# Reading a nanobody interface on a PIN domain

A phenylalanine jutted from a helix of the target, a PIN domain-containing protein, forming a nonpolar patch with a second phenylalanine and a proline. The binder facing it was a 113-residue nanobody.

Target sequence, possibly one domain of the protein: MHSIVLDTSVIVGALRSGQGAGNALLREVAQGNLELLATPALFFEYEEVLKRAEHRIVTAMSEDAVDRFLAALASACRPVEIRYRWRPQLPDANDEMLLEAAVNGQADALVTYNLKHFRTASVRFGLRVMQPGTFLMEMRDG

Starting nanobody: QVQLQESGGGLVQPGGSLRLSCAASGTTISNNLVGWYRQAPGKERELVASIWGPRVTDYAESVEGRFTISRDNVKNTLYLQMNSLKPEDTAMYYCRDMFRRSWGQGTQVTVSS

In silico complex, binder last:
């Protein structure tokens, strides 16, 4: 079974549009066909971002709907313990959290739209960094 | 109705210890993601310790090695053992479950130098 870390922006996009690849990935996680990895800190970041008014407007979700979504997501998620720390590799602390979760969890891919942010780290850690549509097609072909 | 009740705060001298408790009612805090936040005057709330499932823990760098989070599923209670307390640990401490919509009243920890 494949395992991934999701950038927070992918989750926001998935909740905006039921027809996108991000939403399809969330459905695969819910069905038990795809394993979502997160550290505790990353998951609390999901909550903080999804509850911002700007994001709740575009997803049309109340805070209560966000809580129900996060409860379901957490139950389907594999928690990742941080066993390896290193000096920060990336200027954005949120990107660093994604990298930590992916490397410590031995994820098959980090899924994000911000491929350029991870170019050097991808090579250094041997981490696959892919957009949602690319990963979805690869998962279905393999 | 889900409620989380923080307790165990108090006034302590630097180097001292406190054990905070978070009792849950109306739900079980079993294998969910739960944690402790703190908020000092004039600062934003910060996550200081969390536990997910039976053993996945995480700590803020400022408290690592000094604080220990644990959960007693029989008592449905989350704990934060705070050792080697410093004046900068002075804050209102809150526990949080992912299913909780609002913050409780918290428990005050004051480390007086």
């Amino acid at each position: 079974m494949h395992s991934i870390v999701l950038d927070t922006s992918v989750i926001v996009g998935a909740l905006r549009s039921g027809q996108g690849a991000g939403n399809a990935l969330l459905r695969e996680v819910a069905q038990g066909n795809l394993e979502l990895l997160a550290t505790p800190a990353l998951f609390f970041e999901y909550e903080e971002v999804l509850k911002r008014a700007e994001h709740r407007i575009v997803t049309a979700m109340s805070e209560d709907a966000v809580d129900r979504f996060l409860a379901a997501l957490a139950s389907a998620c594999r928690p990742v313990e941080i066993r390896y720390r290193w000096r920060p590799q990336l200027p954005d602390a949120n990107d660093e959290m994604l990298l930590e979760a992916a490397v410590n969890g031995q994820a098959d891919a980090l899924v994000t739209y911000n491929l350029k942010h991870f170019r050097t780290a991808s090579v250094r850690f041997g981490l696959r960094v892919m957009q949602p549509g690319t990963f979805l097609m690869e998962m279905r072909d393999g | 109705q889900v409620q989380l009740q923080e307790s165990g705060g108090g006034l302590v001298q630097p180097g001292g210890s406190l054990r905070l408790s978070c009792a849950a009612s109306g739900t079980t805090i079993s294998n969910n993601l739960v944690g402790w936040y703190r908020q000092a005057p004039g600062k934003e709330r910060e996550l200081v310790a969390s536990i997910w499932g039976p053993r996945v823990t995480d700590y803020a760098e400022s408290v690592e090695g000094r604080f220990t989070i644990s959960r007693d599923n029989v008592k449905n209670t989350l704990y934060l053992q705070m050792n080697s307390l410093k004046p900068e640990d002075t804050a209102m401490y809150y526990c949080r479950d992912m299913f909780r919509r609002s913050w409780g009243q918290g428990t005050q920890v004051t480390v007086s130098s």

All structures were computed rather than measured, as was each change's effect on binding. Numbering is sequential along each chain, with no antibody scheme. Every swap was in the binder, and each variant was built from and compared with the reference, meaning the best design so far.

## CDR2 and the rim of the nonpolar patch

The first variant swapped D to V at position 58 and M to H at position 98, and predicted affinity was lower. Binder D58 had touched target P40 and formed a salt bridge with R85, while binder M98 lay against target F43, F44 and E47. No reliable pose emerged, so the lost charge and the more polar histidine were only possible causes.

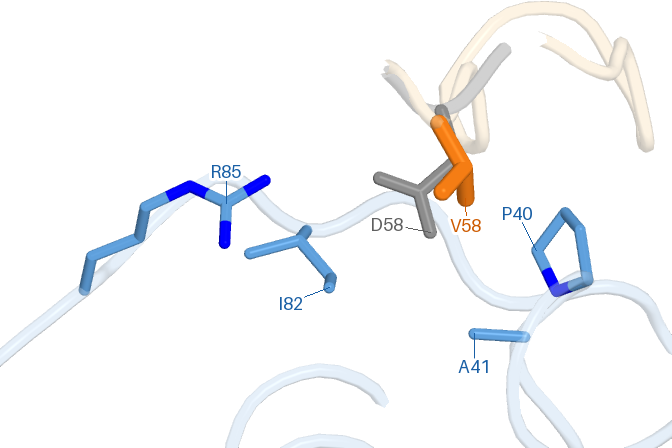
D to V at position 58 is laid onto the earlier pose, with the old side chain gray, the new one orange, and target P40, A41, I82 and R85 blue. Dashes in these pictures mark polar contacts in a single prediction; only those that persist from model to model count as bonds in the text.

Swapping W to I at position 52, V to Y at position 56 and M to L at position 98 was predicted to be very harmful. In CDR2, W52 had spanned target A38, T39, P40, F43, A74, C77 and P79. Isoleucine probably could not cover that surface, although the variant could not be placed with confidence.

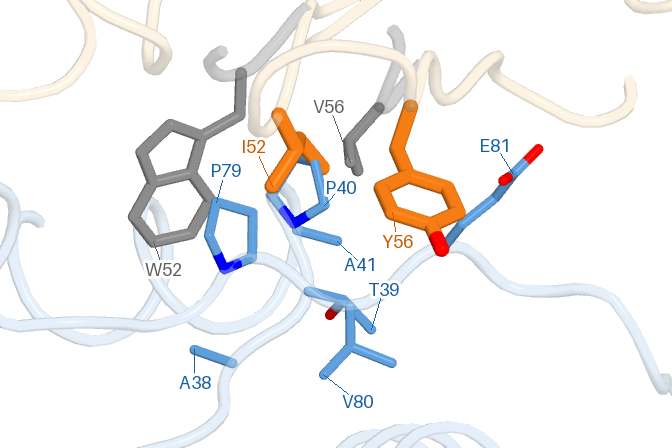
W to I at position 52 and V to Y at position 56 are overlaid on the earlier pose near target P40, P79 and E81.

With L to I at position 33, S to T at position 50 and W to M at position 52, predicted affinity was much lower. Binder L33 and S50 had both touched target F44. The new contacts were uncertain, but branching near the backbone may have crowded that ring, and methionine lacks tryptophan's broad face.

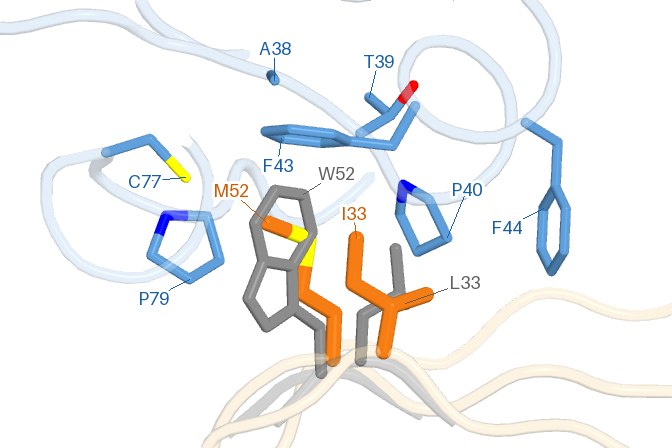
W to M at position 52 and L to I at position 33 appear with target P40, F43, F44 and P79.

The next variant combined S to Y at position 50, Y to L at position 59 and F to L at position 99, and was predicted to be strongly harmful. Binder Y59 had only grazed target R85, and binder F99 had rested on target A71. Tyrosine may have been too bulky beside target F44, though there was no dependable pose to check.

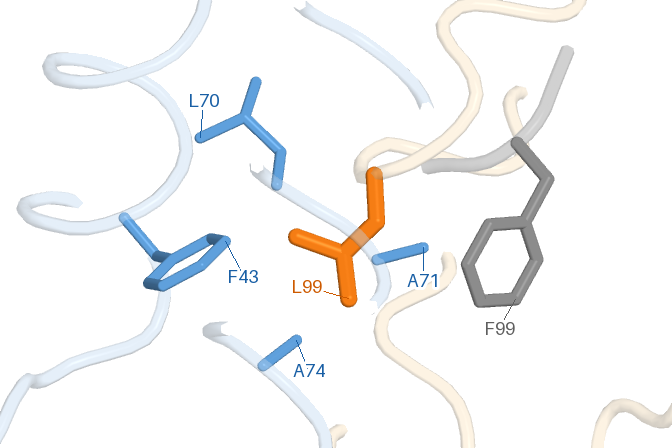
F to L at position 99 is laid onto the earlier pose beside target F43, L70, A71 and A74.

Changing R to G at position 100 and R to S at position 101 lowered predicted affinity. In CDR3, R100 had lacked a steady partner, but R101 had formed a salt bridge with target D64. Losing that pairing or loosening the loop with glycine might have been responsible; the new arrangement was unresolved.

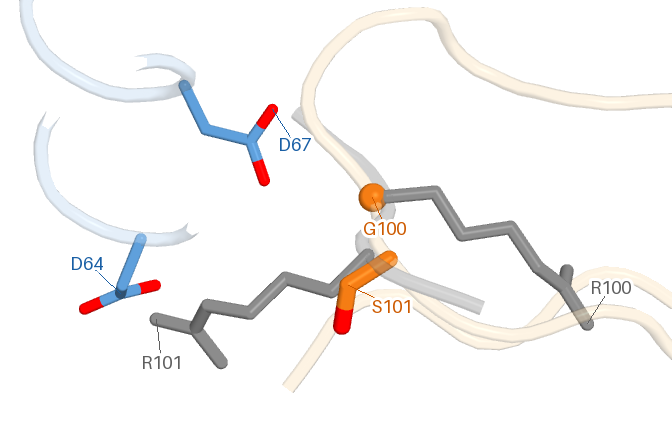
R to S at position 101 and R to G at position 100 are shown with target D64 and D67.

Predicted affinity was far lower after W to T at position 52, V to A at position 56 and Y to H at position 59. Binder V56 had sat against target P40, P79 and E81. Shrinking both it and the tryptophan presumably stripped cover from the two prolines, though the model settled on no pose.

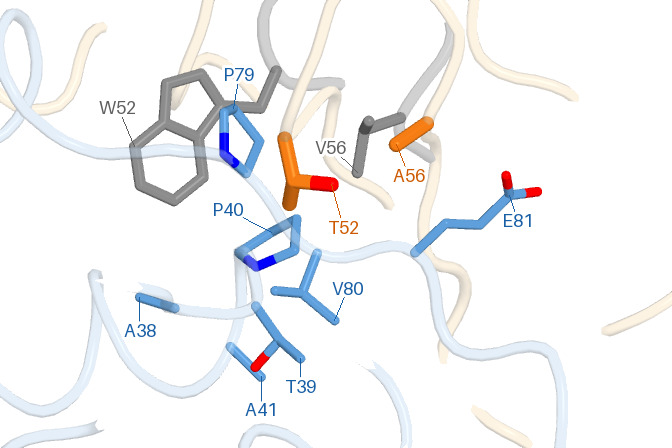
W to T at position 52 and V to A at position 56 are overlaid on the earlier pose near target P40, P79 and E81.

Together, V to T at position 56, D to H at position 58 and R to Q at position 100 were predicted to be very harmful. The swaps altered two side chains touching target P40 and removed the acid paired with target R85. Without a trustworthy structure, the size of the loss went unexplained.

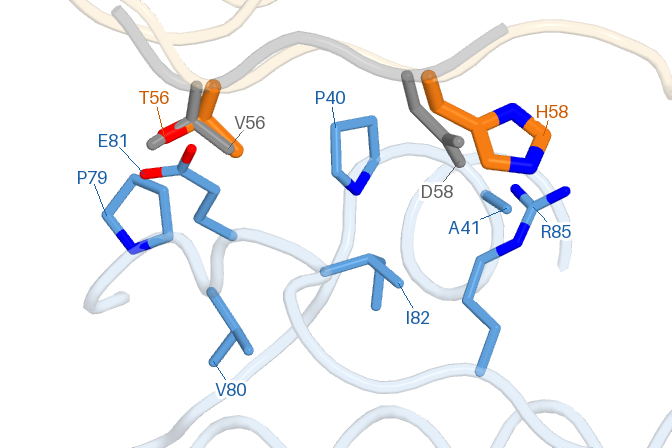
V to T at position 56 and D to H at position 58 appear beside target P40, P79, E81 and R85.

A variant with P to E at position 54, D to N at position 58 and M to I at position 98 had lower predicted affinity. Binder P54 had made no lasting contact, while asparagine lacked the charge that had paired binder D58 with target R85. The pose was uncertain, and no single swap could be blamed.

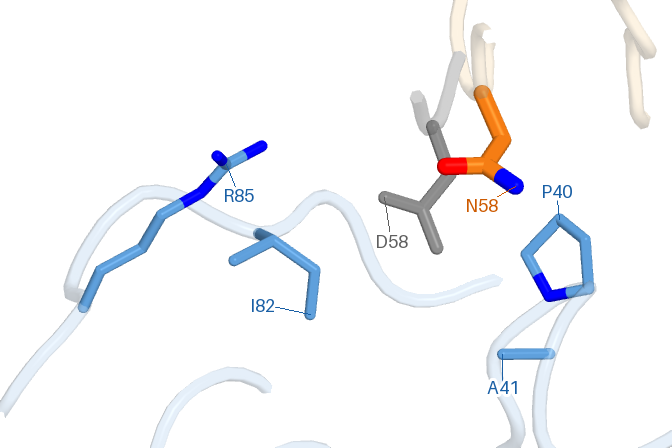
D to N at position 58 is shown with target P40, A41, I82 and R85.

## CDR1, CDR3 and the target helices

Swapping T to S at position 28 and F to N at position 99 gave much higher predicted affinity, and this variant replaced the starting design as the reference. Position 28 had no steady contact before or after. Where binder F99 had leaned on target A71, N99 lay against target A74 and hydrogen-bonded to S75. An amide suits a serine hydroxyl, making this the likelier contributor, although it was not tested alone.

Elsewhere, binder R96 gained a salt bridge to target D67, binder R101 settled against the same aspartate, and binder V56 reached target V80. Binder L33 left target P40, binder Y37 left target F44, and the salt bridge to target R85 disappeared, so that bridge was apparently dispensable in this arrangement.

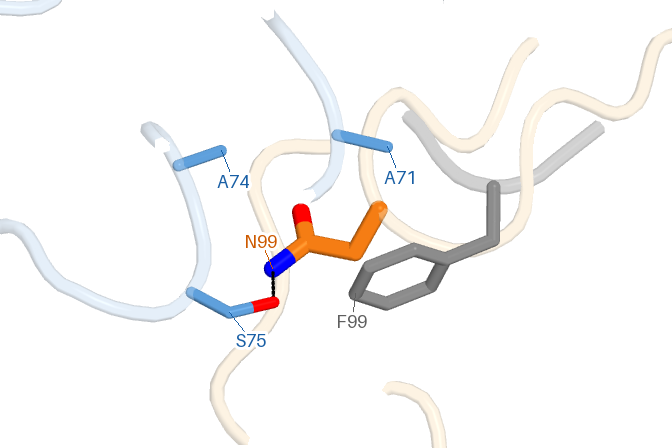
F to N at position 99 appears with target A71, A74 and S75, the old binder laid onto the new pose.

On that background, L to F at position 33, D to E at position 58 and M to K at position 98 were predicted to be very harmful. Binder L33 and M98 had both covered target F43 and F44. No convincing pose was found, but extra bulk or a buried lysine charge could have disrupted that packing.

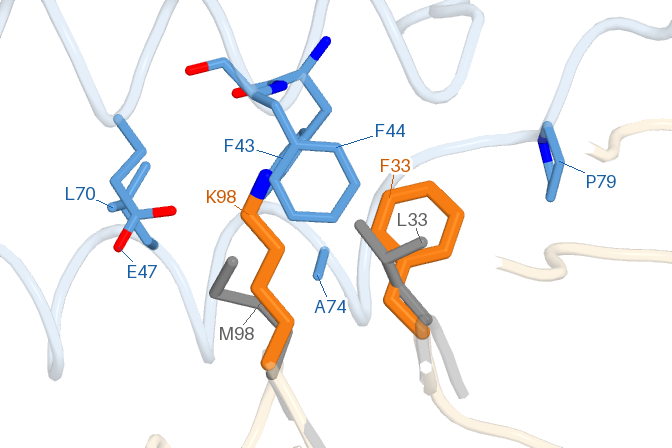
M to K at position 98 and L to F at position 33 are laid onto the earlier pose near target F43, F44 and E47.

The combination of V to L at position 34, R to N at position 55 and M to I at position 98 was predicted to be helpful, and all three swaps entered the reference. Positions 34 and 55 made no steady target contact in either form, and binder I98 kept methionine's contacts with target F43 and F44. The less flexible isoleucine may have suited those rings, but it had also appeared in an earlier losing variant, and the contacts did not explain the gain.

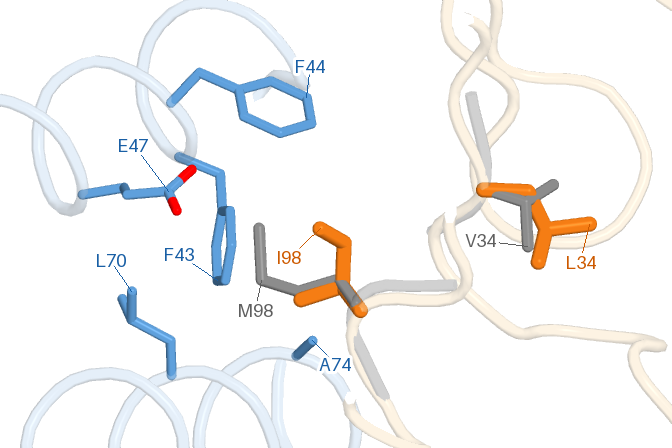
M to I at position 98 and V to L at position 34 are shown with target F43, F44 and E47.

## CDR2 around the target prolines

Changing S to L at position 50 and D to A at position 58 lowered predicted affinity. Binder L50 reached target P40 and F43 as well as F44, and binder A58 touched target A41 as well as P40. Binder Y37 also gained a hydrogen bond to target E47. However, binder L33 traded target F44 for A74, and binder V56 lost target P79 and V80. The added packing seemed to come at its neighbors' expense.

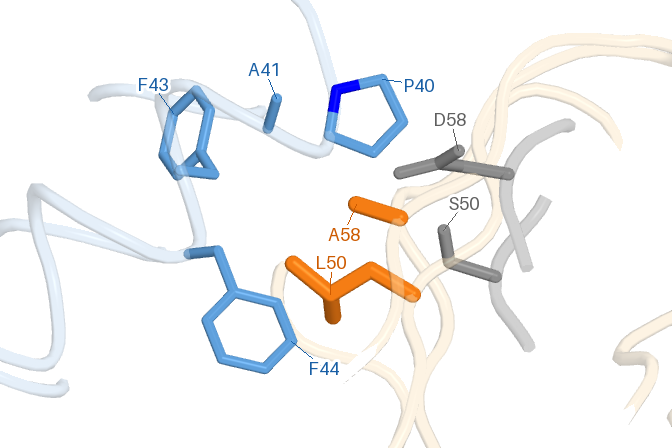
S to L at position 50 and D to A at position 58 appear with target P40, A41, F43 and F44.

Swapping S to N at position 28, P to R at position 54 and V to T at position 56 was predicted to be harmless, but brought no gain and was not kept. Binder N28 found no steady partner, and R54 only brushed target E81. Binder T56 retained target P40 while losing P79, V80 and E81, suggesting that those loop contacts were modest or compensated for.

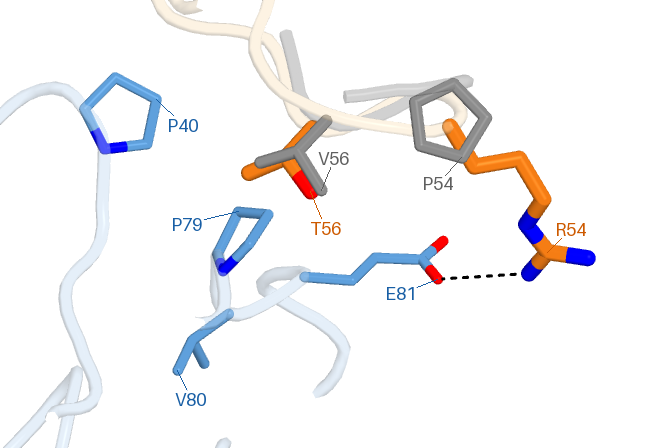
V to T at position 56 and P to R at position 54 are shown beside target P40, P79, V80 and E81.

## The polar edge at CDR3

With R to K at position 96 and N to W at position 99, predicted affinity was much lower. Binder R96 had bridged target E47 and D67; K96 touched F44 and kept only the E47 bridge. Binder W99 lay on target D67, L70 and A71, giving up A74 and the hydrogen bond to S75. The pose shifted, restoring the bridge to target R85 but pulling binder R101 off target D67. Arginine's broad charged group and a compact amide probably fitted this edge better.

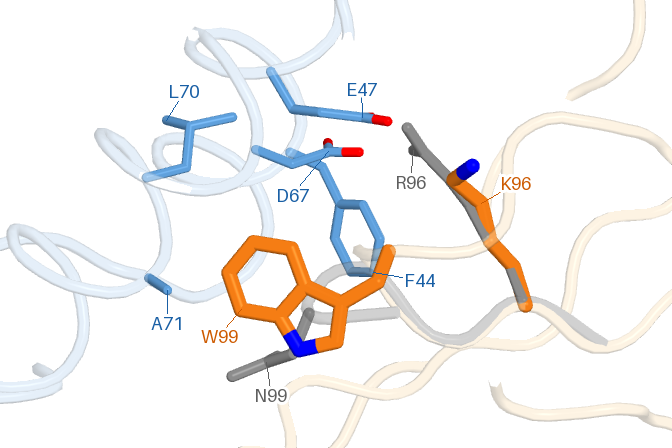
R to K at position 96 and N to W at position 99 appear with target E47, D67 and A71, the old binder laid onto the new pose.

Predicted affinity was about the same after S to K at position 30, D to N at position 58 and N to Q at position 99, so the reference stayed. Position 30 still had no steady contact, and binder N58 kept target P40. Binder Q99 held target A74 without the hydrogen bond to S75, hinting that size and polarity mattered more than that particular bond.

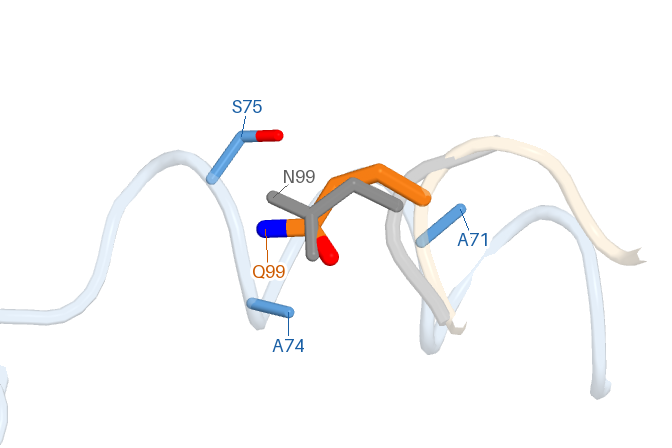
N to Q at position 99 is shown with target A71, A74 and S75.

## The nonpolar center and its flanks

The pair W to Q at position 52 and I to V at position 98 was predicted to be very harmful. Binder V98 still met target F43 and F44, whereas binder Q52 retained only target P79 from the tryptophan's wide footprint. That pointed to the missing ring as the main cause, consistent with every other replacement there, though none was made alone.

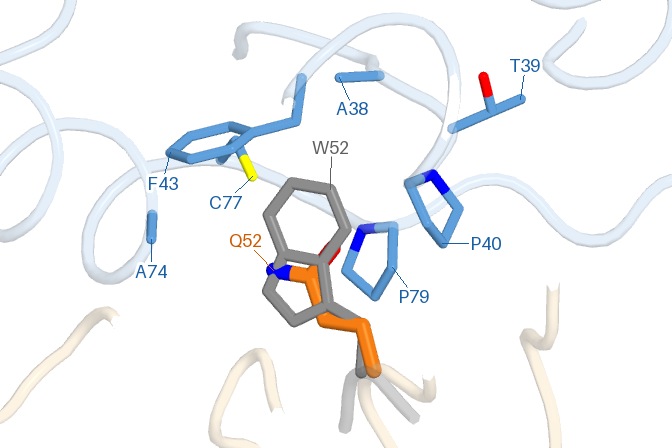
W to Q at position 52 appears among target A38, T39, P40, F43, A74, C77 and P79.

Changing L to W at position 33, G to V at position 53 and R to W at position 101 gave far lower predicted affinity. Binder G53 had skimmed target P79, and binder R101 had stretched along target D67, R68 and A71. Each swap added bulk, so crowding was plausible, but the new contacts could not be established.

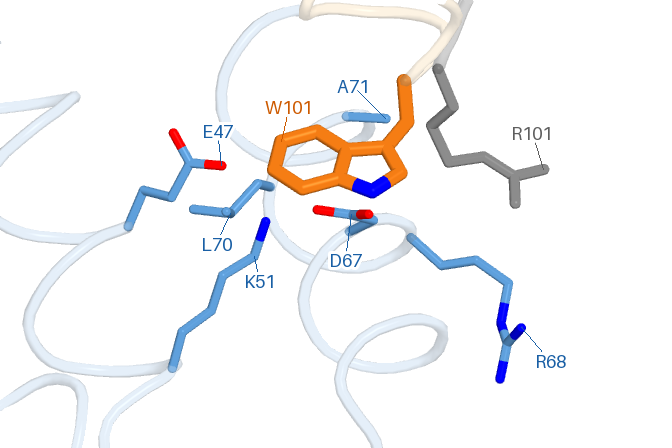
R to W at position 101 is overlaid on the earlier pose near target D67, R68 and A71.

A variant carrying L to I at position 33, S to W at position 50 and R to L at position 101 was predicted to be strongly harmful. It had no reliable pose. Tryptophan may have overfilled the serine's space beside target F44, and leucine offered no positive charge near target D67.

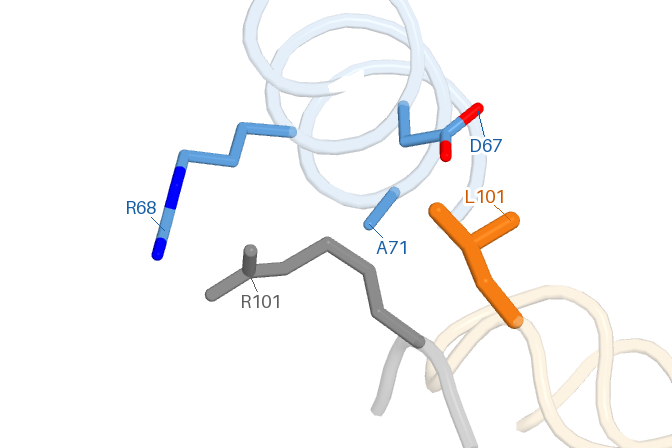
R to L at position 101 is shown beside target D67, R68 and A71.

## The whole interface

The best design overall carried T to S at position 28, V to L at position 34, R to N at position 55, M to I at position 98 and F to N at position 99. Its predicted affinity was much higher than the starting nanobody's, and its interface was modelled with confidence.

Final nanobody: QVQLQESGGGLVQPGGSLRLSCAASGTSISNNLLGWYRQAPGKERELVASIWGPNVTDYAESVEGRFTISRDNVKNTLYLQMNSLKPEDTAMYYCRDINRRSWGQGTQVTVSS

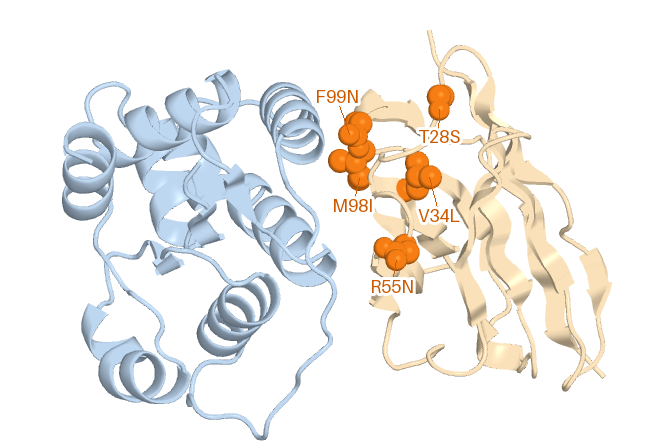
The final complex is shown with the target pale blue, the binder pale orange and the side chains that differ from the start as orange spheres.

Because swaps always came in groups, the preferences at individual positions remained inferences. The predictions favored a broad aromatic ring at binder position 52, spanning target P40, F43 and P79, with medium nonpolar side chains such as binder L33 and I98 on target F43 and F44. Beside them, binder position 50 did best as a small serine. Binder positions 56 and 58 touched target P40 and, in the later reference, tolerated replacements of similar size.

At the polar edge, the predictions favored binder R96 between target E47 and D67, an amide at binder position 99 against target A74, and binder R101 alongside target D67. They disfavored variants that removed W52, enlarged positions 33 or 50, put a polar or charged group at 98, placed a large aromatic at 99, or gave up either of those arginines.